# Fitting a minibinder to a helical surface of OsmC

This site on OsmC, an osmotically inducible protein from Actinomycetes, posed a mixed chemical problem. Its helices presented tryptophan, leucines and small residues beside amides and an arginine, so a binder had to cover greasy surface while accommodating polar groups.

Target: MKAHGSASWHGSWREGGGQLSTASGSMHAVGYTYASRFESTDGVSPEELLAASYAGCLNQAFANAFGWGNFIAERIDTTVEVETLLGMPDGPPGRIHITMRASVDGITESQFTGLTNAAKNGCLIGRMLGVTSTMDAQLITSAPAGACTAGEA

Starting binder: GEFERAFRKLKAHAGPDQQESVRVARRIARAKTDDQFYAAMGDMQGLMEAEEDHEMMDLGQDLRKAAFKEWVENN

The two are predicted to dock like this:
């Protein structure tokens, strides 16, 4: 399986700008700059695109692992934090932290922990990156909004 | 049982360049702790995600489903 992404850049590192695209067209000439990457201004950054791609891969790996026990998640929400550790020549260049929450009927806490750890270990993008990552995975209950909320106020 | 049958099918199908899958399947069979079991299961999933042989992918999925069922029944 092949996937293609592209980027262009014009001007200097500090004053220029660039665009990012995917062959599918799901991203089309999305702008980015020094400021969007290093100063947290509007626009995308390479780091947040990496984080989103890994979160997407993880959700599919989680869903597949739940399927080994015939579990179907009602919802899986994953956030990936990518931090670059600049100026550390002897340390790791970055770190990744995964926060995951899922609602899965019929699964036990022990099964949930095992299956989510297996999915993290087997996720292809995670294996390609080779960076140390940590994960906080929690099984949540699927309760309707407002249900049993006598103390809501 | 079901796992033993799935393992035999995977082993019989695996070519010379797929022997890592047989080794990981054996690790699943010999796991003694949750940590060992789920680590081997995750490694099998990683191998199957990189696999181009669709029959091997199906055999790997069948093996993991059977392995999980047996693990839950025995632990």
């Amino acid at each position: 399986m092949k996937a293609h992404g592209s980027a262009s850049w014009h001007g200097s590192w500090r004053e220029g700008g660039g665009q990012l695209s995917t062959a599918s067209g799901s991203m089309h000439a999305v702008g980015y700059t020094y400021a969007s990457r290093f100063e947290s201004t509007d626009g995308v950054s390479p780091e947040e695109l990496l984080a989103a791609s890994y979160a997407g891969c993880l959700n599919q790996a989680f869903a597949n692992a739940f399927g080994w026990g015939n579990f179907i998640a009602e919802r899986i929400d994953t956030t990936v934090e990518v931090e670059t550790l600049l100026g550390m020549p002897d340390g790791p260049p970055g770190r990744i932290h995964i926060t995951m929450r899922a609602s899965v009927d019929g699964i036990t806490e022990s099964q949930f922990t095992g299956l989510t750890n297996a999915a993290k270990n087997g996720c292809l993008i995670g294996r390609m990156l080779g960076v140390t990552s940590t994960m906080d995975a929690q099984l949540i209950t699927s309760a309707p909004a407002g249900a049993c909320t006598a103390g809501e106020a | 049982g079901e796992f033993e049958r799935a393992f035999r099918k995977l082993k019989a199908h695996a070519g010379p360049d797929q022997q890592e899958s047989v080794r990981v399947a054996r690790r699943i069979a010999r796991a003694k702790t949750d940590d060992q079991f789920y680590a081997a299961m995750g490694d099998m999933q990683g191998l199957m995600e990189a696999e181009e042989d669709h029959e091997m992918m199906d055999l790997g999925q069948d093996l993991r489903k059977a392995a999980f069922k047996e693990w839950v029944e025995n632990n």

Every structure and binding outcome here came from a model, and none was measured.

The 75-residue starting binder, which served as the first lead, met the target through helices 3 and 4. Each design made a pair of swaps in the current lead.

## Design 1: Y38N and V72Q

Y38N with V72Q sent predicted affinity sharply down. On helix 3, binder Y38 had covered target G114, L115 and A118, while V72 on helix 4 only grazed target Q111. No reliable pose emerged. Losing the broad ring was a plausible cause, though the swaps were not separated, and neither was kept.

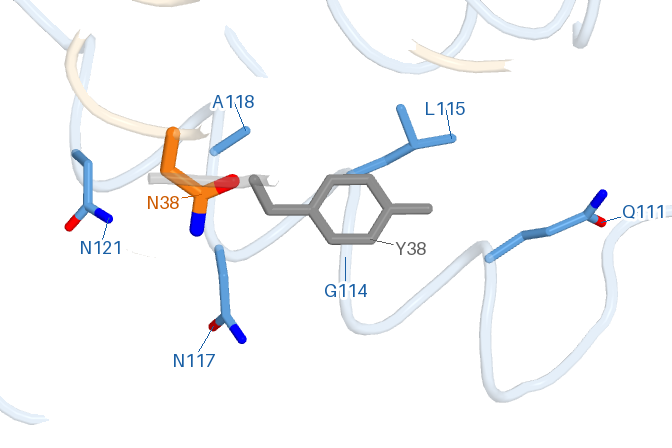
Y38N near target G114, L115 and A118, with the old side chain gray, the new one orange and target residues blue. Dashes in these pictures mark polar contacts in a single prediction; a bond that most other predictions lack is treated as absent in the text.

## Design 2: Y38N and G42N

The Y38N, G42N variant was predicted to bind far worse, could not be placed with confidence, and was dropped. Binder G42, a turn along from Y38, had lightly touched target W68, A118, N121 and G122. An asparagine there may have added crowding to the loss of the ring.

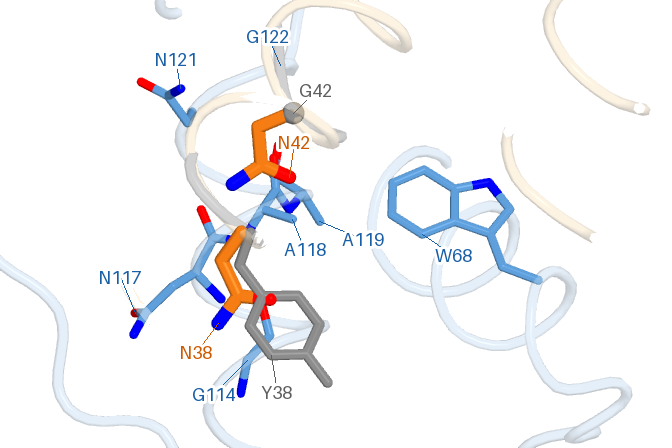
Y38N and G42N laid onto the earlier design's pose, near target W68, G114, A118 and N121.

## Design 3: M57H and F68Y

My read on M57H with F68Y was a probable loss in predicted affinity. On helix 4, binder F68 had nestled against target W68, G69, F71, Q111 and L115. Tyrosine let go of F71 and Q111, perhaps because its hydroxyl suited this largely nonpolar patch poorly. Binder position 57 made no lasting contact either way. Despite gains elsewhere, including binder E52 reaching target M1, the lead stood.

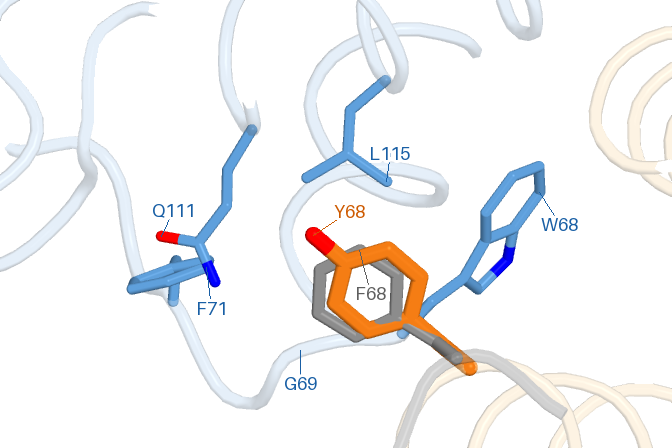
F68Y beside target W68, G69, F71, Q111 and L115.

## Design 4: Y38D and F68M

With Y38D and F68M, modelled binding fell steeply, leaving no trustworthy pose and the lead unchanged. Both binder rings had leaned on target L115, and a short acid and a flexible thioether presumably could not replace their flat surfaces.

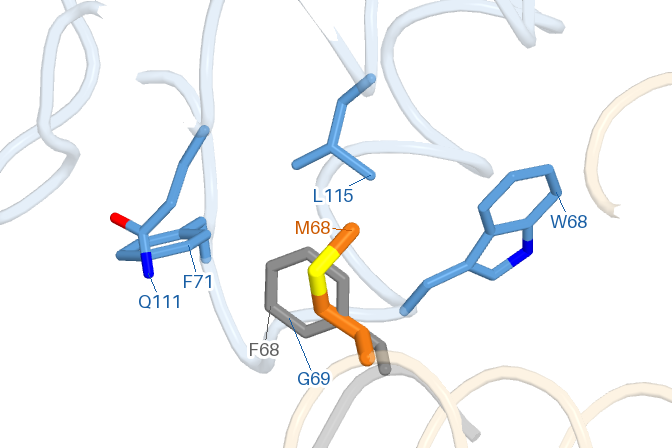
F68M with target W68, F71 and L115.

## Design 5: R26K and Q61E

R26K with Q61E marked no real departure from the current lead in computed affinity, and was not adopted. Binder position 26, on helix 2, had no persistent contact before or after. Binder Q61 had merely brushed target N64 and W68, so glutamate gave up little in losing them.

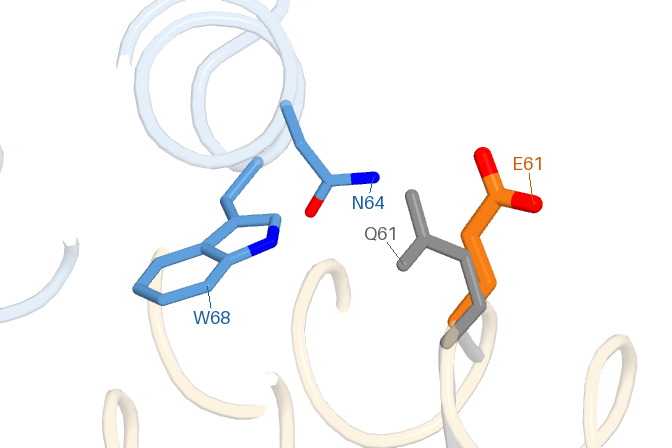
Q61E near target N64 and W68.

## Design 6: Y38E and V72E

For Y38E with V72E, predicted affinity was down. Binder E38 kept target G114 and A118 and hydrogen-bonded to N117, but lost L115. Binder E72 and R64 gained hydrogen bonds to target Q111 and N64, respectively. Meanwhile binder F68 lost target F71, and binder E49 lost its bond to the target L124 backbone. The new polar contacts apparently did not repay these losses, and the lead held.

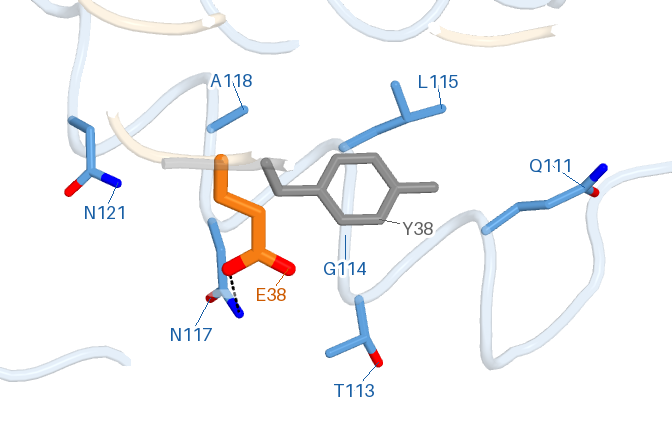
Y38E among target G114, L115, N117 and A118.

## Design 7: Y38L and G46T

The Y38L, G46T variant bound far worse in the model, lacked a dependable pose, and was set aside. Leucine was greasy but had neither the reach nor the flat face of binder Y38. Branched threonine may also have crowded target G122 and R127, which binder G46 had just skimmed.

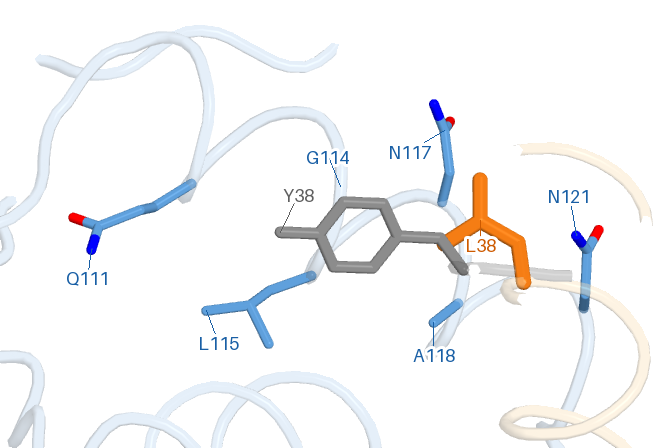
Y38L facing target G114, L115 and A118.

## Design 8: D43Q and F68A

I read D43Q with F68A as probably a large loss in predicted affinity. Binder D43, on helix 3, had made a hydrogen bond to target N121 and a salt bridge with target R127. Glutamine removed that charge while alanine removed the binder's F68 ring. No credible pose remained, and the pair was discarded.

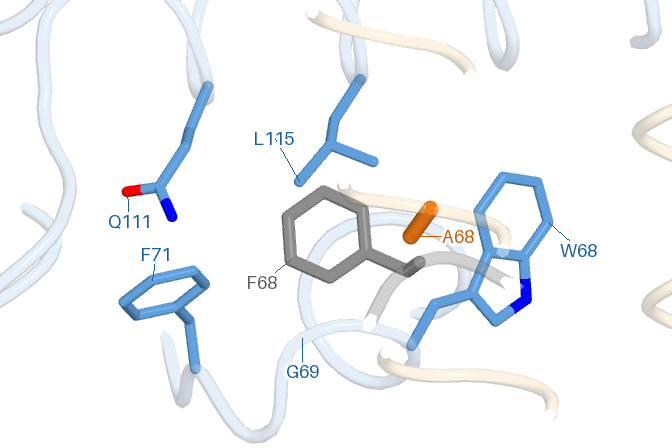
F68A beside target W68, F71 and L115.

## Design 9: M41R and Q61S

What happened with M41R and Q61S was that computed binding dropped heavily, so the lead stayed. Binder M41 had lain against target W68, which binder Q61 only grazed. I suspected a cost for burying arginine's charge, but there was no reliable structure to check.

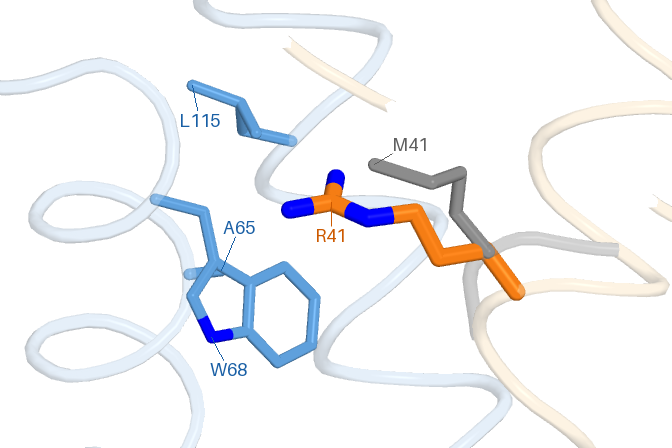
M41R near target A65, W68 and L115.

## Design 10: E49Q and F68P

E49Q with F68P registered a steep predicted decline from the current lead. Binder E49 had hydrogen-bonded to the target L124 backbone, as glutamine could in principle do. Proline removed the binder's F68 ring and may have distorted helix 4. The pose was uncertain, and neither swap survived.

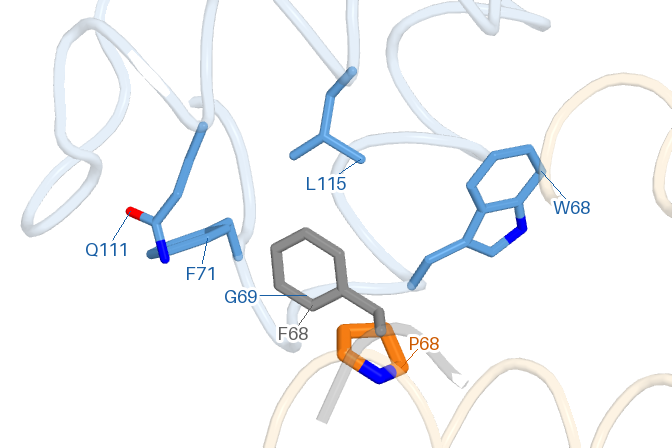
F68P with target W68, G69 and F71.

## Design 11: D43Y and K65Y

The prediction for D43Y with K65Y flagged affinity as down. Binder Y43 rested on target R127 but gave up the salt bridge and the bond to target N121. Binder Y65 kept the lysine's contact with target W68 and added a hydrogen bond to the target G67 backbone. Binder E49 traded its bond to target L124 for packing. The lost polar links may have outweighed the gains, and the lead remained.

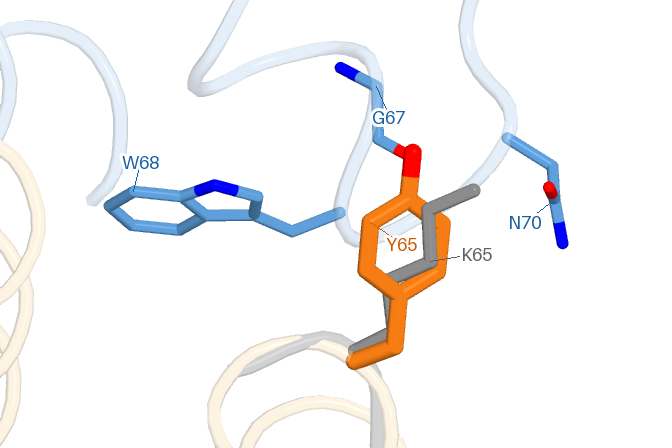
K65Y alongside target G67, W68 and N70.

## Design 12: K65F and F68S

The K65F, F68S variant was expected to bind far worse, gave no convincing pose, and was dropped. Both original binder residues had touched target W68. A new ring one turn away apparently could not make up for small, polar serine at binder position 68.

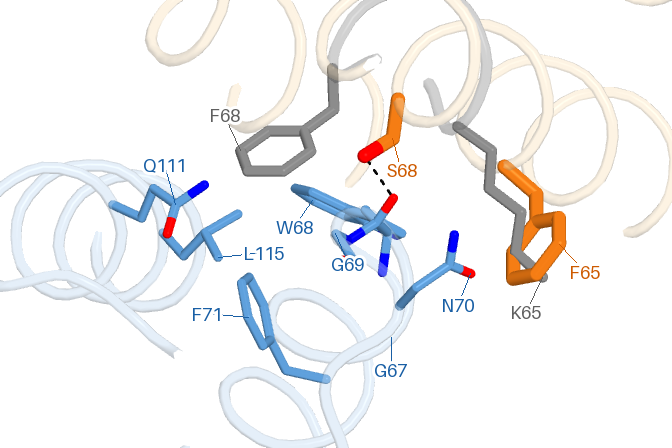
F68S and K65F near target G67, W68, F71 and L115.

## Design 13: G46S and Q61N

My reading of G46S with Q61N was probably no real difference in modelled affinity. Binder S46 settled against target G122 and R127 and hydrogen-bonded to the arginine, where glycine had hardly touched. Binder N61, like the glutamine, only brushed target N64 and W68. The added contacts did not explain the flat result, and the lead was retained.

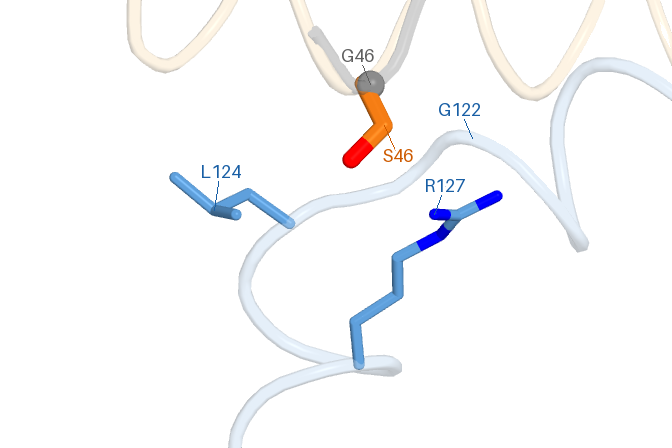
G46S beside target G122, L124 and R127.

## Design 14: R64M and F68L

With R64M and F68L, predicted binding went down. Binder M64 lay on target W68 as arginine had. Binder L68 held target W68 and L115 but lost G69, F71 and Q111, suggesting that leucine underfilled the patch. Neither swap went forward.

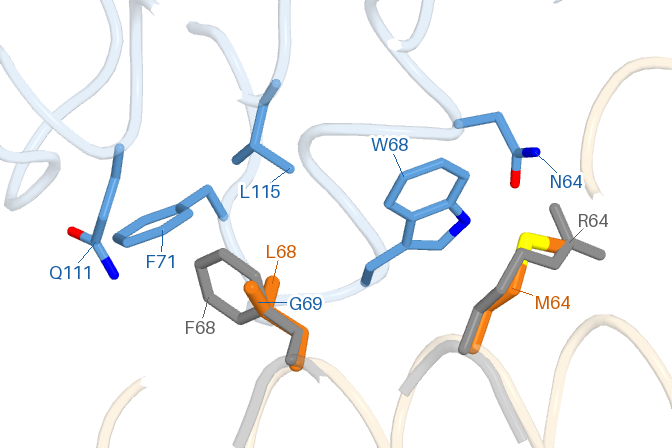
F68L and R64M around target N64, W68, F71 and L115.

## Design 15: A39Q and R64L

A39Q with R64L marked a predicted improvement over the current lead, and both swaps were carried forward. Binder L64 still lay against target W68, perhaps covering the indole without the cost of desolvating a charge. Binder A39 had made a backbone hydrogen bond to target N121, which Q39 only grazed, and binder E49 lost its bond to target L124. The contacts alone did not explain the gain.

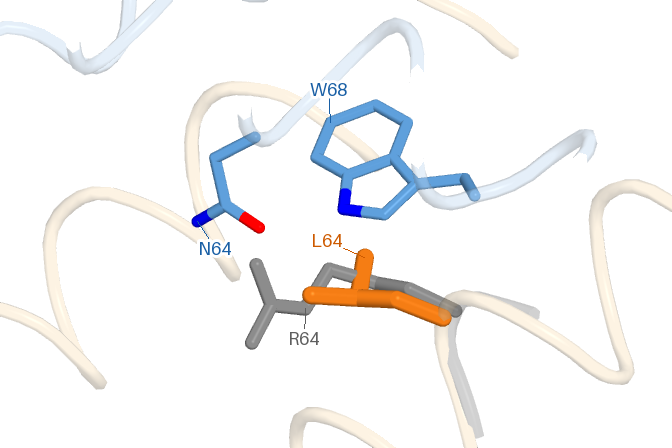
R64L next to target N64 and W68.

## Design 16: A29G and E49M

A29G with E49M sent predicted affinity sharply up from the new lead, and both were kept. Binder E49 had rested on target L124, whereas M49 spanned target L124 and N64. Binder Q45 and E52 gained hydrogen bonds to the backbones of target A61 and M1, respectively. Binder position 29, on helix 2, made no stable contact either way. Replacing a charge beside leucine with a flexible nonpolar chain seemed the likelier cause, though it was never isolated.

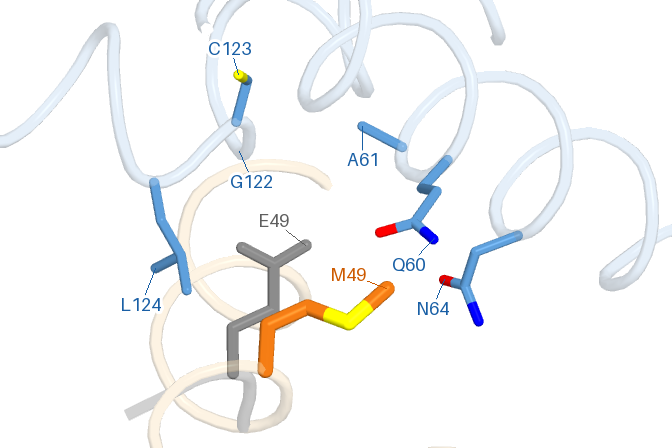
E49M among target A61, N64, G122 and L124.

## The design with A29G, A39Q, E49M and R64L

Design 16 was the best overall, predicted to bind far better than the start.

Final binder: GEFERAFRKLKAHAGPDQQESVRVARRIGRAKTDDQFYQAMGDMQGLMMAEEDHEMMDLGQDLLKAAFKEWVENN

In its confidently modelled interface, binder Q39 did hydrogen-bond to target N121, and binder Q45 and Q61 both bonded to target N64.

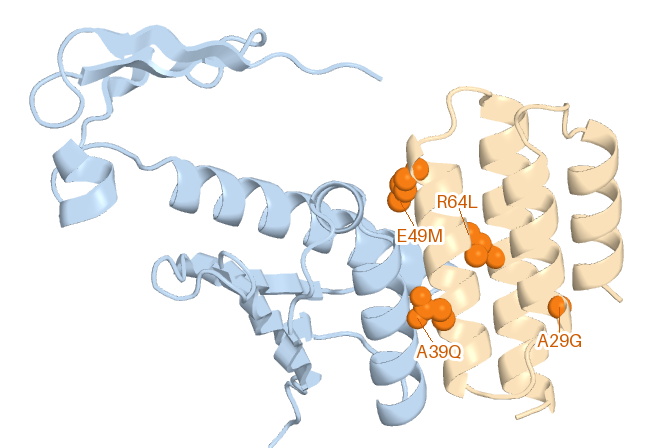
The final complex, with the target pale blue, the binder pale orange and side chains differing from the start as orange spheres.

## What this target wanted

The predictions favored aromatic anchors on both binder helices: Y38 over target G114, L115 and A118, and F68 against target W68, F71 and L115. Binder M41, L64 and K65 added packing around target W68, and nonpolar binder M49 lay beside target L124. The favored polar partners were an acid at binder 43, for target R127 and N121, and glutamines at binder 39 and 45. Binder 61 tolerated glutamate or asparagine.

Because swaps came in pairs, these preferences remained inferences. The predictions argued most consistently against replacing binder Y38 or F68, even with similar residues, and more tentatively against removing the charge at binder 43, adding one at 41, or enlarging G42.